Recognition of a DUF59 domain-containing protein by an antibody Fv

The target, a DUF59 domain-containing protein from Alphaproteobacteria: MAQRQVEAIVAAIADIYGAPNESGMLCCTLEAVNAGGTDVSIQVMADSINISPYPYSEEPLTRLELSGALEELEDMELELVDWDANAFATVGTAGNEPVDVARLVDETFTKVLGCDAGYDPRATTEDLG

The starting antibody Fv: VH: QVQLQQSGPGLVKPSQTLSLTCGISGDSIDSKRTAWNWLRQSPSRGLEWLGRTYYRKRWHNDYAVSMKSRITINPDTSRNQFSLQLNSVTPEDTAVYYCARAYLSVGGGGVNYAEVWGRGTLVTVSS VL: QSVLTQPPSASGTPGQRVTISCSGSSSDDDIINVNWYQQVPGKPPKLLIYYNMLRHSGVSDRFSGSKSGTSASLAISGLQSEDEADYYCEAEDTSNGDLVFGGGTKLTVL

A model of the two together, with the target as the first chain:
Amino acid sequence: MAQRQVEAIVAAIADIYGAPNESGMLCCTLEAVNAGGTDVSIQVMADSINISPYPYSEEPLTRLELSGALEELEDMELELVDWDANAFATVGTAGNEPVDVARLVDETFTKVLGCDAGYDPRATTEDLG
Amino acid sequence: QVQLQQSGPGLVKPSQTLSLTCGISGDSIDSKRTAWNWLRQSPSRGLEWLGRTYYRKRWHNDYAVSMKSRITINPDTSRNQFSLQLNSVTPEDTAVYYCARAYLSVGGGGVNYAEVWGRGTLVTVSS
Amino acid sequence: QSVLTQPPSASGTPGQRVTISCSGSSSDDDIINVNWYQQVPGKPPKLLIYYNMLRHSGVSDRFSGSKSGTSASLAISGLQSEDEADYYCEAEDTSNGDLVFGGGTKLTVL
Repeated sequence: MAQRQVEAIVAAIADIYGAPNESGMLCCTLEAVNAGGTDVSIQVMADSINISPYPYSEEPLTRLELSGALEELEDMELELVDWDANAFATVGTAGNEPVDVARLVDETFTKVLGCDAGYDPRATTEDLG
Repeated sequence: QVQLQQSGPGLVKPSQTLSLTCGISGDSIDSKRTAWNWLRQSPSRGLEWLGRTYYRKRWHNDYAVSMKSRITINPDTSRNQFSLQLNSVTPEDTAVYYCARAYLSVGGGGVNYAEVWGRGTLVTVSS
Repeated sequence: QSVLTQPPSASGTPGQRVTISCSGSSSDDDIINVNWYQQVPGKPPKLLIYYNMLRHSGVSDRFSGSKSGTSASLAISGLQSEDEADYYCEAEDTSNGDLVFGGGTKLTVL
């Protein structure tokens, strides 16, 4: 079940981690609609992901842990970069393999952003530079 | 740069135990997201995965179903190496044996790909 | 129980595009996370593609991978004489967790 979404996310973010992104300015936005009908998104950049909306007042790394999103991703090295309660959260992912970032993105959509197991992420890649 | 150095005898008699060792330089055997594999290749059977060992809170072993009754893979952290023992060999076990360092995704989520290979050791099983 | 089937040989001329197929024996669930390896005679296998389509570090963008249903493909564009080698697909058998290799495809560059 989760393998289909992870495969799709890997395909969508592959260029972020390869030669097309020598400048580091590529951004892949993954969008979905959660079970409550709310539009949710995660943007993937070379060294970070940005979660928007982030509808919590808790520190994002704490929220990821409490939600269980990190349970299958133990030993993954994450860093808090920036956040604003009830708005967005940016988490540093530097040093992790693309497949593990994709698994984090999938877990975040389902366990933090309220997507059901069959959600369909739509991807758009932009050059921000 | 990670390198793998294989050692072990190239000739083993039928019914005996095949033993090989793979030394690791440029990485630690207990590295996260890493599995240490044994494989073999023969003209008649092609490439076959035999099993792996990896550290995730404790040492784990996964063995190919066909090999489970005869195979043991042991890590040795003090020497930074891992070994293969294959019991009760027959001439059908004649092959080039490889050790390989593979990426293994966190949480054991089914992703394994062998990115660094040893040079291979021909083991002949003959009386 | 999974078997990965590859054509035993493939050929092309320099500059052409060649594809090599890898098929599972039953359902989509029998092949996941397909890897591709190149083996030059006398040397160990070398990883080219992992997780269906990701290129390993240092691998030319002339190599690409894809997966659809029970089938995976390796494509080599701009074929060169040094691409002459054996190519193996590998995937996990979802029923028992074993890693399984295809029988290999010998690529000849004419």

The site combines a helical face, where target Glu7 lies beside nonpolar Val10, Ala11 and Ala14, with an acidic stretch from Glu72 to Met76 and a segment bearing Glu97, Val99, Asp100 and Arg103. Numbering is sequential along each chain and follows no antibody convention. All structures and changes in binding described here are predictions, not measurements.

The first candidate, heavy-chain K32T, appears detrimental to predicted binding. Lys32 in CDR-H1 rests against target Asp75, and threonine probably lacks the reach and positive charge that suit this neighbor. The variant cannot be placed reliably on the target, and the starting design is kept.

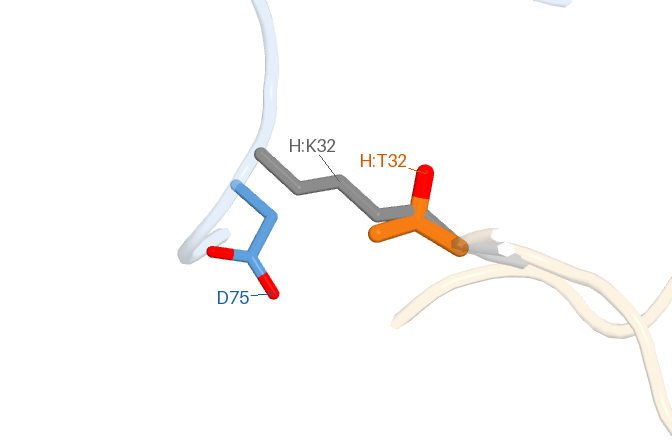
Heavy-chain K32T near target Asp75, overlaid on the earlier pose, with the old side chain gray, the new one orange and the target blue. Each close-up shows one of several predicted models, with close polar atoms joined by dashes; only those that persist from model to model count as bonds in the text.

The likely effect of light-chain L54Y is that modelled binding gets weaker. Leu54 in CDR-L2 lies against target Val10 and Ala14, a nonpolar patch that may not accommodate a larger ring with a polar tip. No dependable model of this complex emerges to show it, and leucine stays.

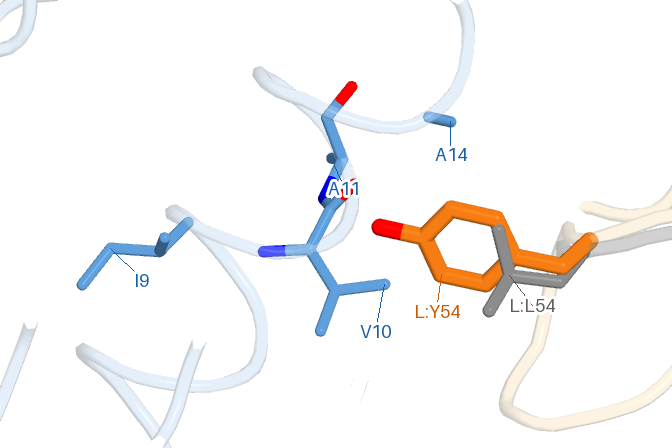
Light-chain L54Y, overlaid on the earlier pose, with target Ile9, Val10, Ala11 and Ala14.

Predicted affinity after heavy-chain S105K stands below that of the best design so far. Ser105 in CDR-H3 only grazes target Asp100 and Arg103. Lysine could in principle pair with the aspartate, but it may be too long or come too near the arginine. The variant's placement is uncertain, and the edit is dropped.

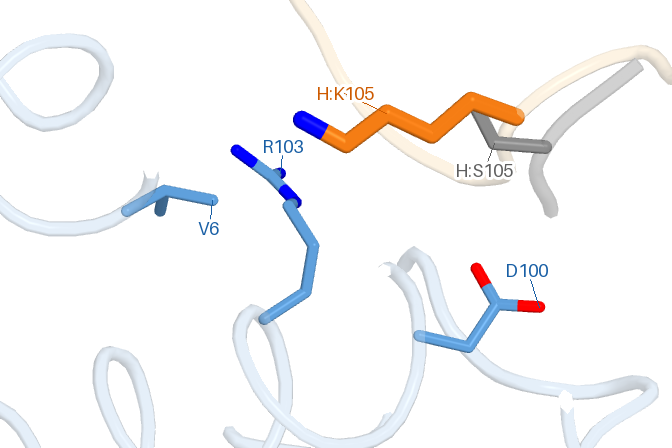
Heavy-chain S105K with target Val6, Asp100 and Arg103.

Light-chain Y51E appears detrimental to computed binding. Tyr51 in CDR-L2 lies across target Glu7, Val10 and Val99, bridging separate parts of the site. Glutamate would remove the ring that covers the valines and bring negative charge toward Glu7, although no reliable structure supports this reading. Tyrosine is retained.

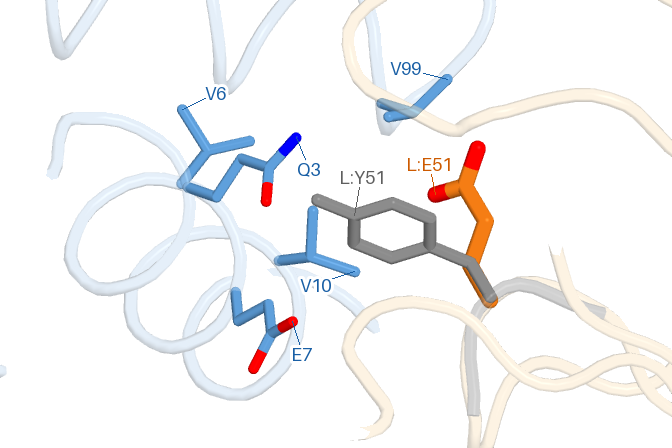
Light-chain Y51E, overlaid on the earlier pose, with target Gln3, Val6, Glu7, Val10 and Val99.

The expected effect of heavy-chain R33K is that binding gets stronger. Arg33 in CDR-H1 forms a salt bridge with target Asp100 and a hydrogen bond to the backbone of Asp75, while lysine keeps only the salt bridge. Its smaller charged group may fit more easily, but the contacts alone do not explain the gain. The edit is carried forward.

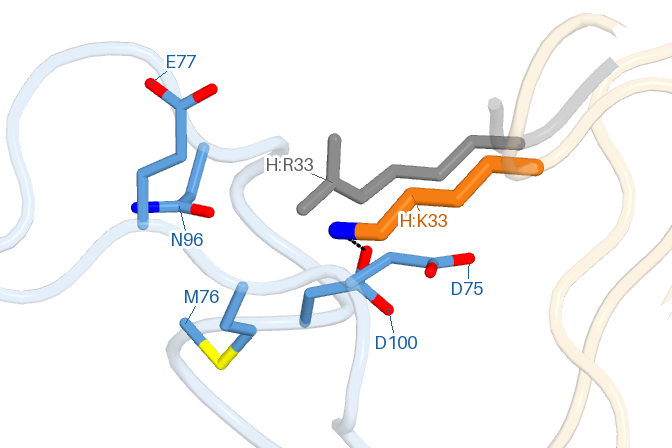
Heavy-chain R33K with target Asp75, Met76, Glu77, Asn96 and Asp100.

Computed affinity after light-chain N33P/M53L stands above that of the best design so far. Asn33 in CDR-L1 has no lasting contact, whereas proline settles against target Gln3 and Glu7, and light-chain Ile31 now meets target Arg4. In CDR-L2, leucine touches target Ala11 just as methionine does. Proline may steady its loop against the helix, but this candidate cannot separate the two edits. Both are kept.

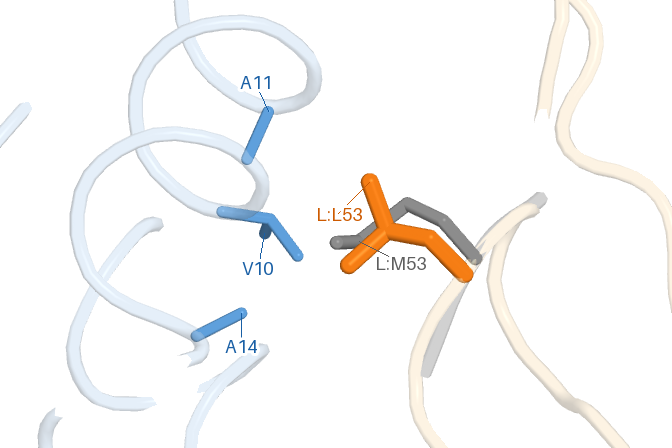
Light-chain M53L with target Val10, Ala11 and Ala14.

Heavy-chain Y103R appears detrimental to modelled binding. Tyr103 in CDR-H3 leans on target Glu97 and hydrogen-bonds to Asp100. Arginine trades these for a salt bridge with Glu97, and the backbone of heavy-chain Val106 gains a hydrogen bond to target Asp100. The charge pair seems a poor substitute for the ring and its hydroxyl, and tyrosine stays.

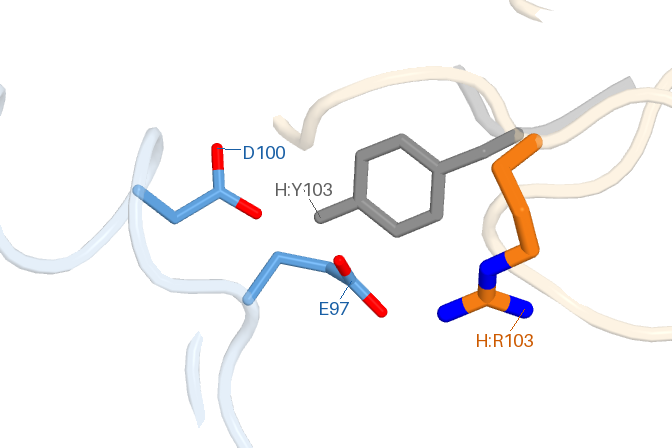
Heavy-chain Y103R with target Glu97 and Asp100.

The likely effect of heavy-chain S105D is that predicted binding gets much weaker. In place of serine's light contact, aspartate puts a negative charge close to target Glu74 and Asp100. Repulsion probably outweighs the new packing and hydrogen bond between heavy-chain Lys33 and target Glu74. Since lysine also fares worse here, the position seems to suit a small neutral residue, and serine remains.

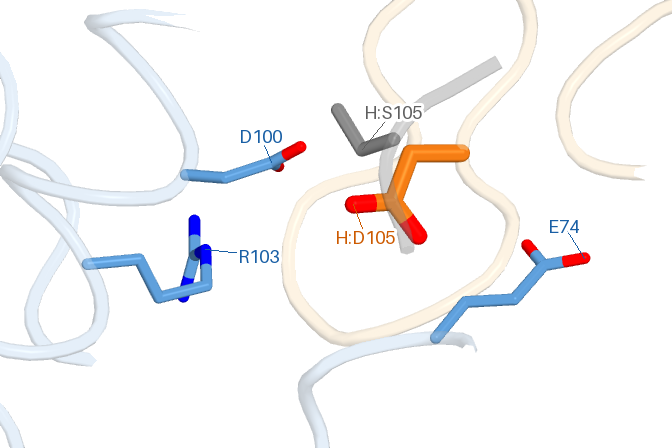
Heavy-chain S105D with target Glu74, Asp100 and Arg103.

Modelled affinity after heavy-chain G107A stands below that of the best design so far. Gly107 in CDR-H3 only brushes target Glu72, while alanine presses against Glu72 and Arg103. Elsewhere, light-chain Ile31 loses its contact with target Arg4. The added methyl group may restrict the loop or shift the Fv, and the edit is discarded.

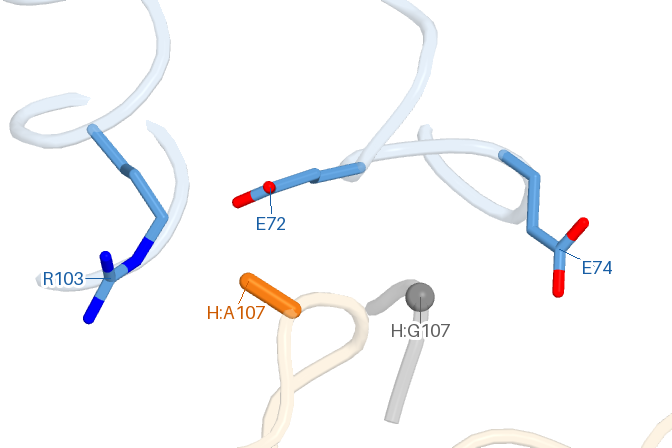
Heavy-chain G107A with target Glu72, Glu74 and Arg103.

Heavy-chain V106F appears detrimental to predicted binding. With either residue, this CDR-H3 position hydrogen-bonds through its backbone to target Arg103, and the ring adds no steady contact. Light-chain Ile31 parts from target Arg4, and light-chain Asn52 loses its hydrogen bond to target Glu7. The extra bulk may therefore disturb how the whole Fv sits. Valine is kept.

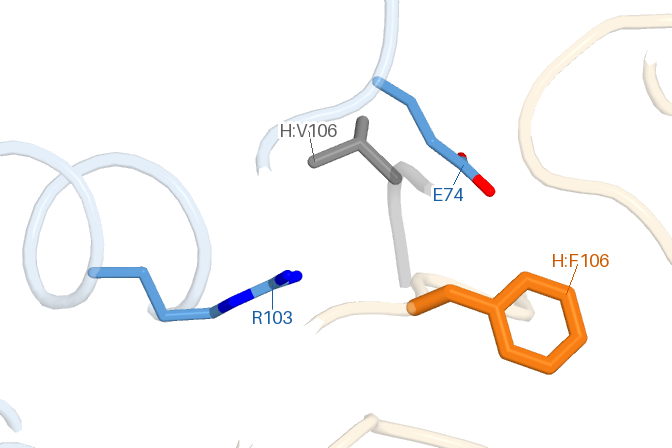
Heavy-chain V106F with target Glu74 and Arg103, the earlier binder overlaid on the new pose.

The expected effect of light-chain I32A is that binding gets stronger. Ile32 in CDR-L1 makes only glancing contact with target Glu7, and alanine is equally marginal against Gln3. Light-chain Ile31 again leaves target Arg4, so that contact seems dispensable. Trimming a little-used side chain may help the loop settle, though the contacts offer no clear cause. This candidate becomes the best design so far.

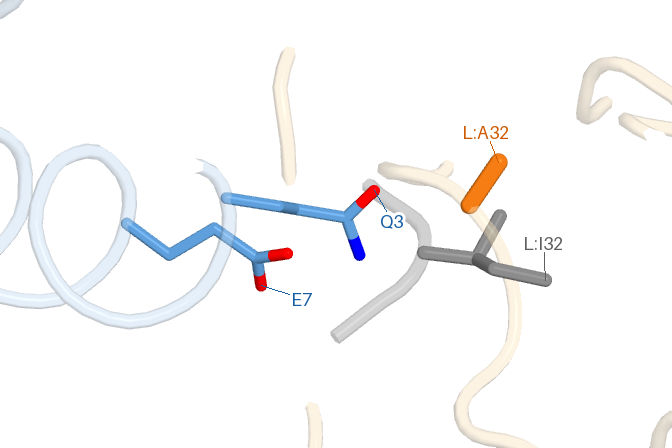
Light-chain I32A with target Gln3 and Glu7.

Predicted affinity after heavy-chain K32T, tried on this newer background, stands below that of the best design so far. Lysine here only skims target Asp75, and threonine makes no stable contact. A new contact between heavy-chain Val106 and target Asp100 does not compensate. Lysine stays, its charge perhaps useful even without close packing.

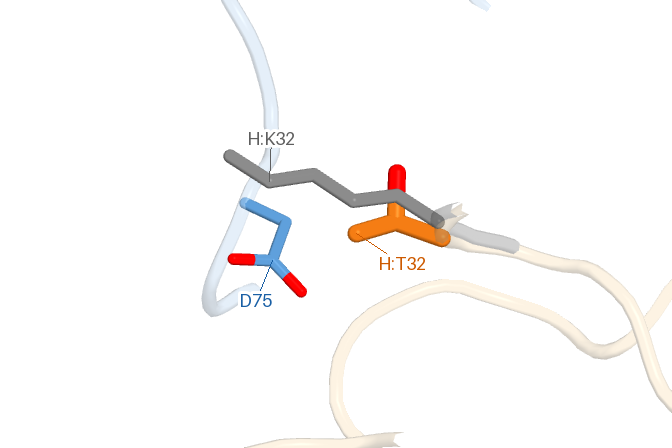
Heavy-chain K32T with target Asp75.

Heavy-chain G108D/light-chain P33N appears strongly detrimental to computed binding. The backbone of Gly108 in CDR-H3 hydrogen-bonds to target Glu72 and Arg103, and aspartate keeps only the bond to Arg103. In the light chain, proline's packing against target Glu7 gives way to asparagine's faint contact with Gln3 and Glu7, and light-chain Asn52 loses its bond to Glu7. With contacts lost in both chains, neither edit can be blamed alone, and the pair is dropped.

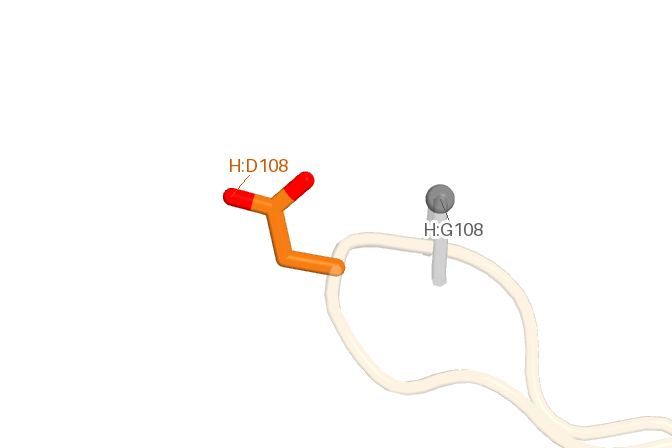
Heavy-chain G108D, the earlier binder overlaid on the new pose, with no target residue near enough to draw.

The likely effect of heavy-chain Y113W is that modelled binding gets stronger. Tyr113 in CDR-H3 hydrogen-bonds to target Glu97, whereas tryptophan lies against both Glu97 and Val99. Heavy-chain Lys33 gains hydrogen bonds to target Asn96 and the Asp75 backbone, and the backbone of heavy-chain Val106 bonds to target Asp100. The broader ring probably covers this partly nonpolar surface better, and it is carried forward.

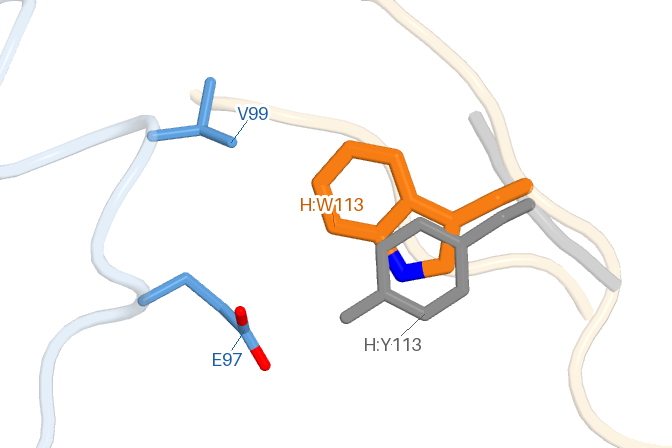
Heavy-chain Y113W with target Glu97 and Val99.

Computed affinity after heavy-chain I29V/K32T stands far below that of the best design so far. Position 29 in CDR-H1 has no persistent target contact with either residue. Threonine gives up lysine's packing against target Asp75, and neighboring heavy-chain Lys33 loses its hold on target Asp75 and Asn96, although heavy-chain Val106 reaches target Met76. The earlier results implicate K32T, but I29V may add to the loss by altering the loop's support. Neither is kept.

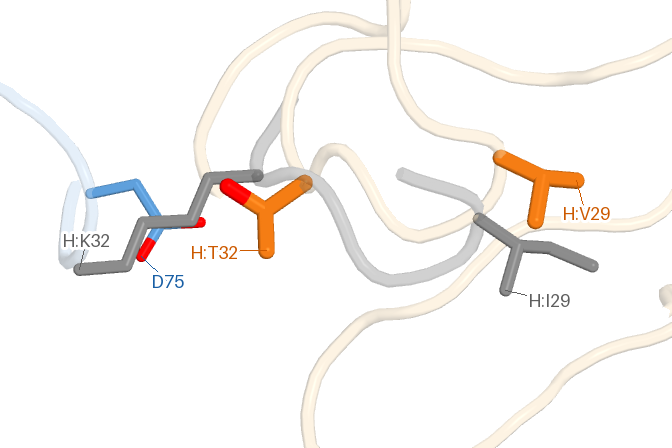
Heavy-chain I29V/K32T with target Asp75.

Heavy-chain G108D, now on its own, appears beneficial to predicted binding. The local contacts do not explain this, since glycine's backbone bond to target Glu72 is lost and aspartate sits near that residue's like charge. The benefit may arise elsewhere: heavy-chain Lys33 gains a salt bridge with target Asp100, and heavy-chain Val106 gains packing against target Met76 and Arg103. Against this, hydrogen bonds are lost from heavy-chain Lys33 to the target Asp75 backbone and from heavy-chain Ser105 to target Asp100. The edit is kept. The result points to light-chain P33N as the harmful half of the earlier pair, although the background now also contains heavy-chain Trp113.

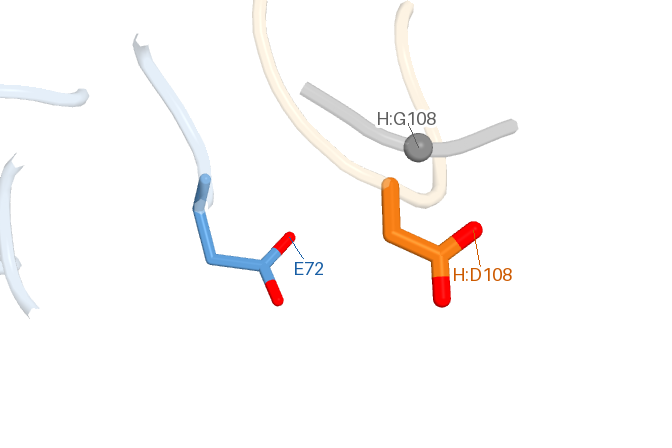
Heavy-chain G108D with target Glu72.

This last candidate is the best design overall: VH: QVQLQQSGPGLVKPSQTLSLTCGISGDSIDSKKTAWNWLRQSPSRGLEWLGRTYYRKRWHNDYAVSMKSRITINPDTSRNQFSLQLNSVTPEDTAVYYCARAYLSVGDGGVNWAEVWGRGTLVTVSS VL: QSVLTQPPSASGTPGQRVTISCSGSSSDDDIAPVNWYQQVPGKPPKLLIYYNLLRHSGVSDRFSGSKSGTSASLAISGLQSEDEADYYCEAEDTSNGDLVFGGGTKLTVL

It carries heavy-chain R33K/G108D/Y113W and light-chain I32A/N33P/M53L. Its predicted binding is far better than that of the starting design, and its interface is modelled with confidence.

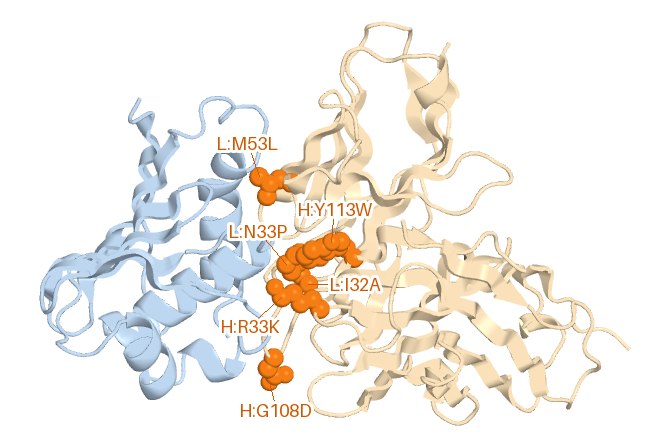
The final complex, with the target pale blue, the binder pale orange and the side chains that differ from the start as orange spheres.

Against the target's acidic surface, the predictions favor well-placed positive charges. Heavy-chain Lys32 and Lys33 lie against target Asp75, with Lys33 also reaching Asn96 and Asp100, while the unedited heavy-chain Arg56 and Lys57 pair with target Asp75 and Glu74. Around target Glu97 and Val99, they favor aromatic rings, heavy-chain Tyr103 and Trp113. Between these in CDR-H3, compact Ser105, Val106 and Gly107 are preferred, with the loop's backbone bonding to target Glu72, Asp100 and Arg103. Aspartate is favored at heavy-chain position 108 in the final setting, perhaps indirectly.

Along the target helix from Glu7 to Ala14, the predictions favor close packing by light-chain Pro33, Tyr51 and Leu54, accompanied by Leu53 and a small residue at position 32. Light-chain Asn52 and Lys67 supply polar partners for target Glu7. The changes to avoid in the heavy chain are threonine at 32, arginine at 103, either charge at 105 and extra bulk at 106 or 107. In the light chain they are glutamate at 51, tyrosine at 54 and probably the loss of proline at 33.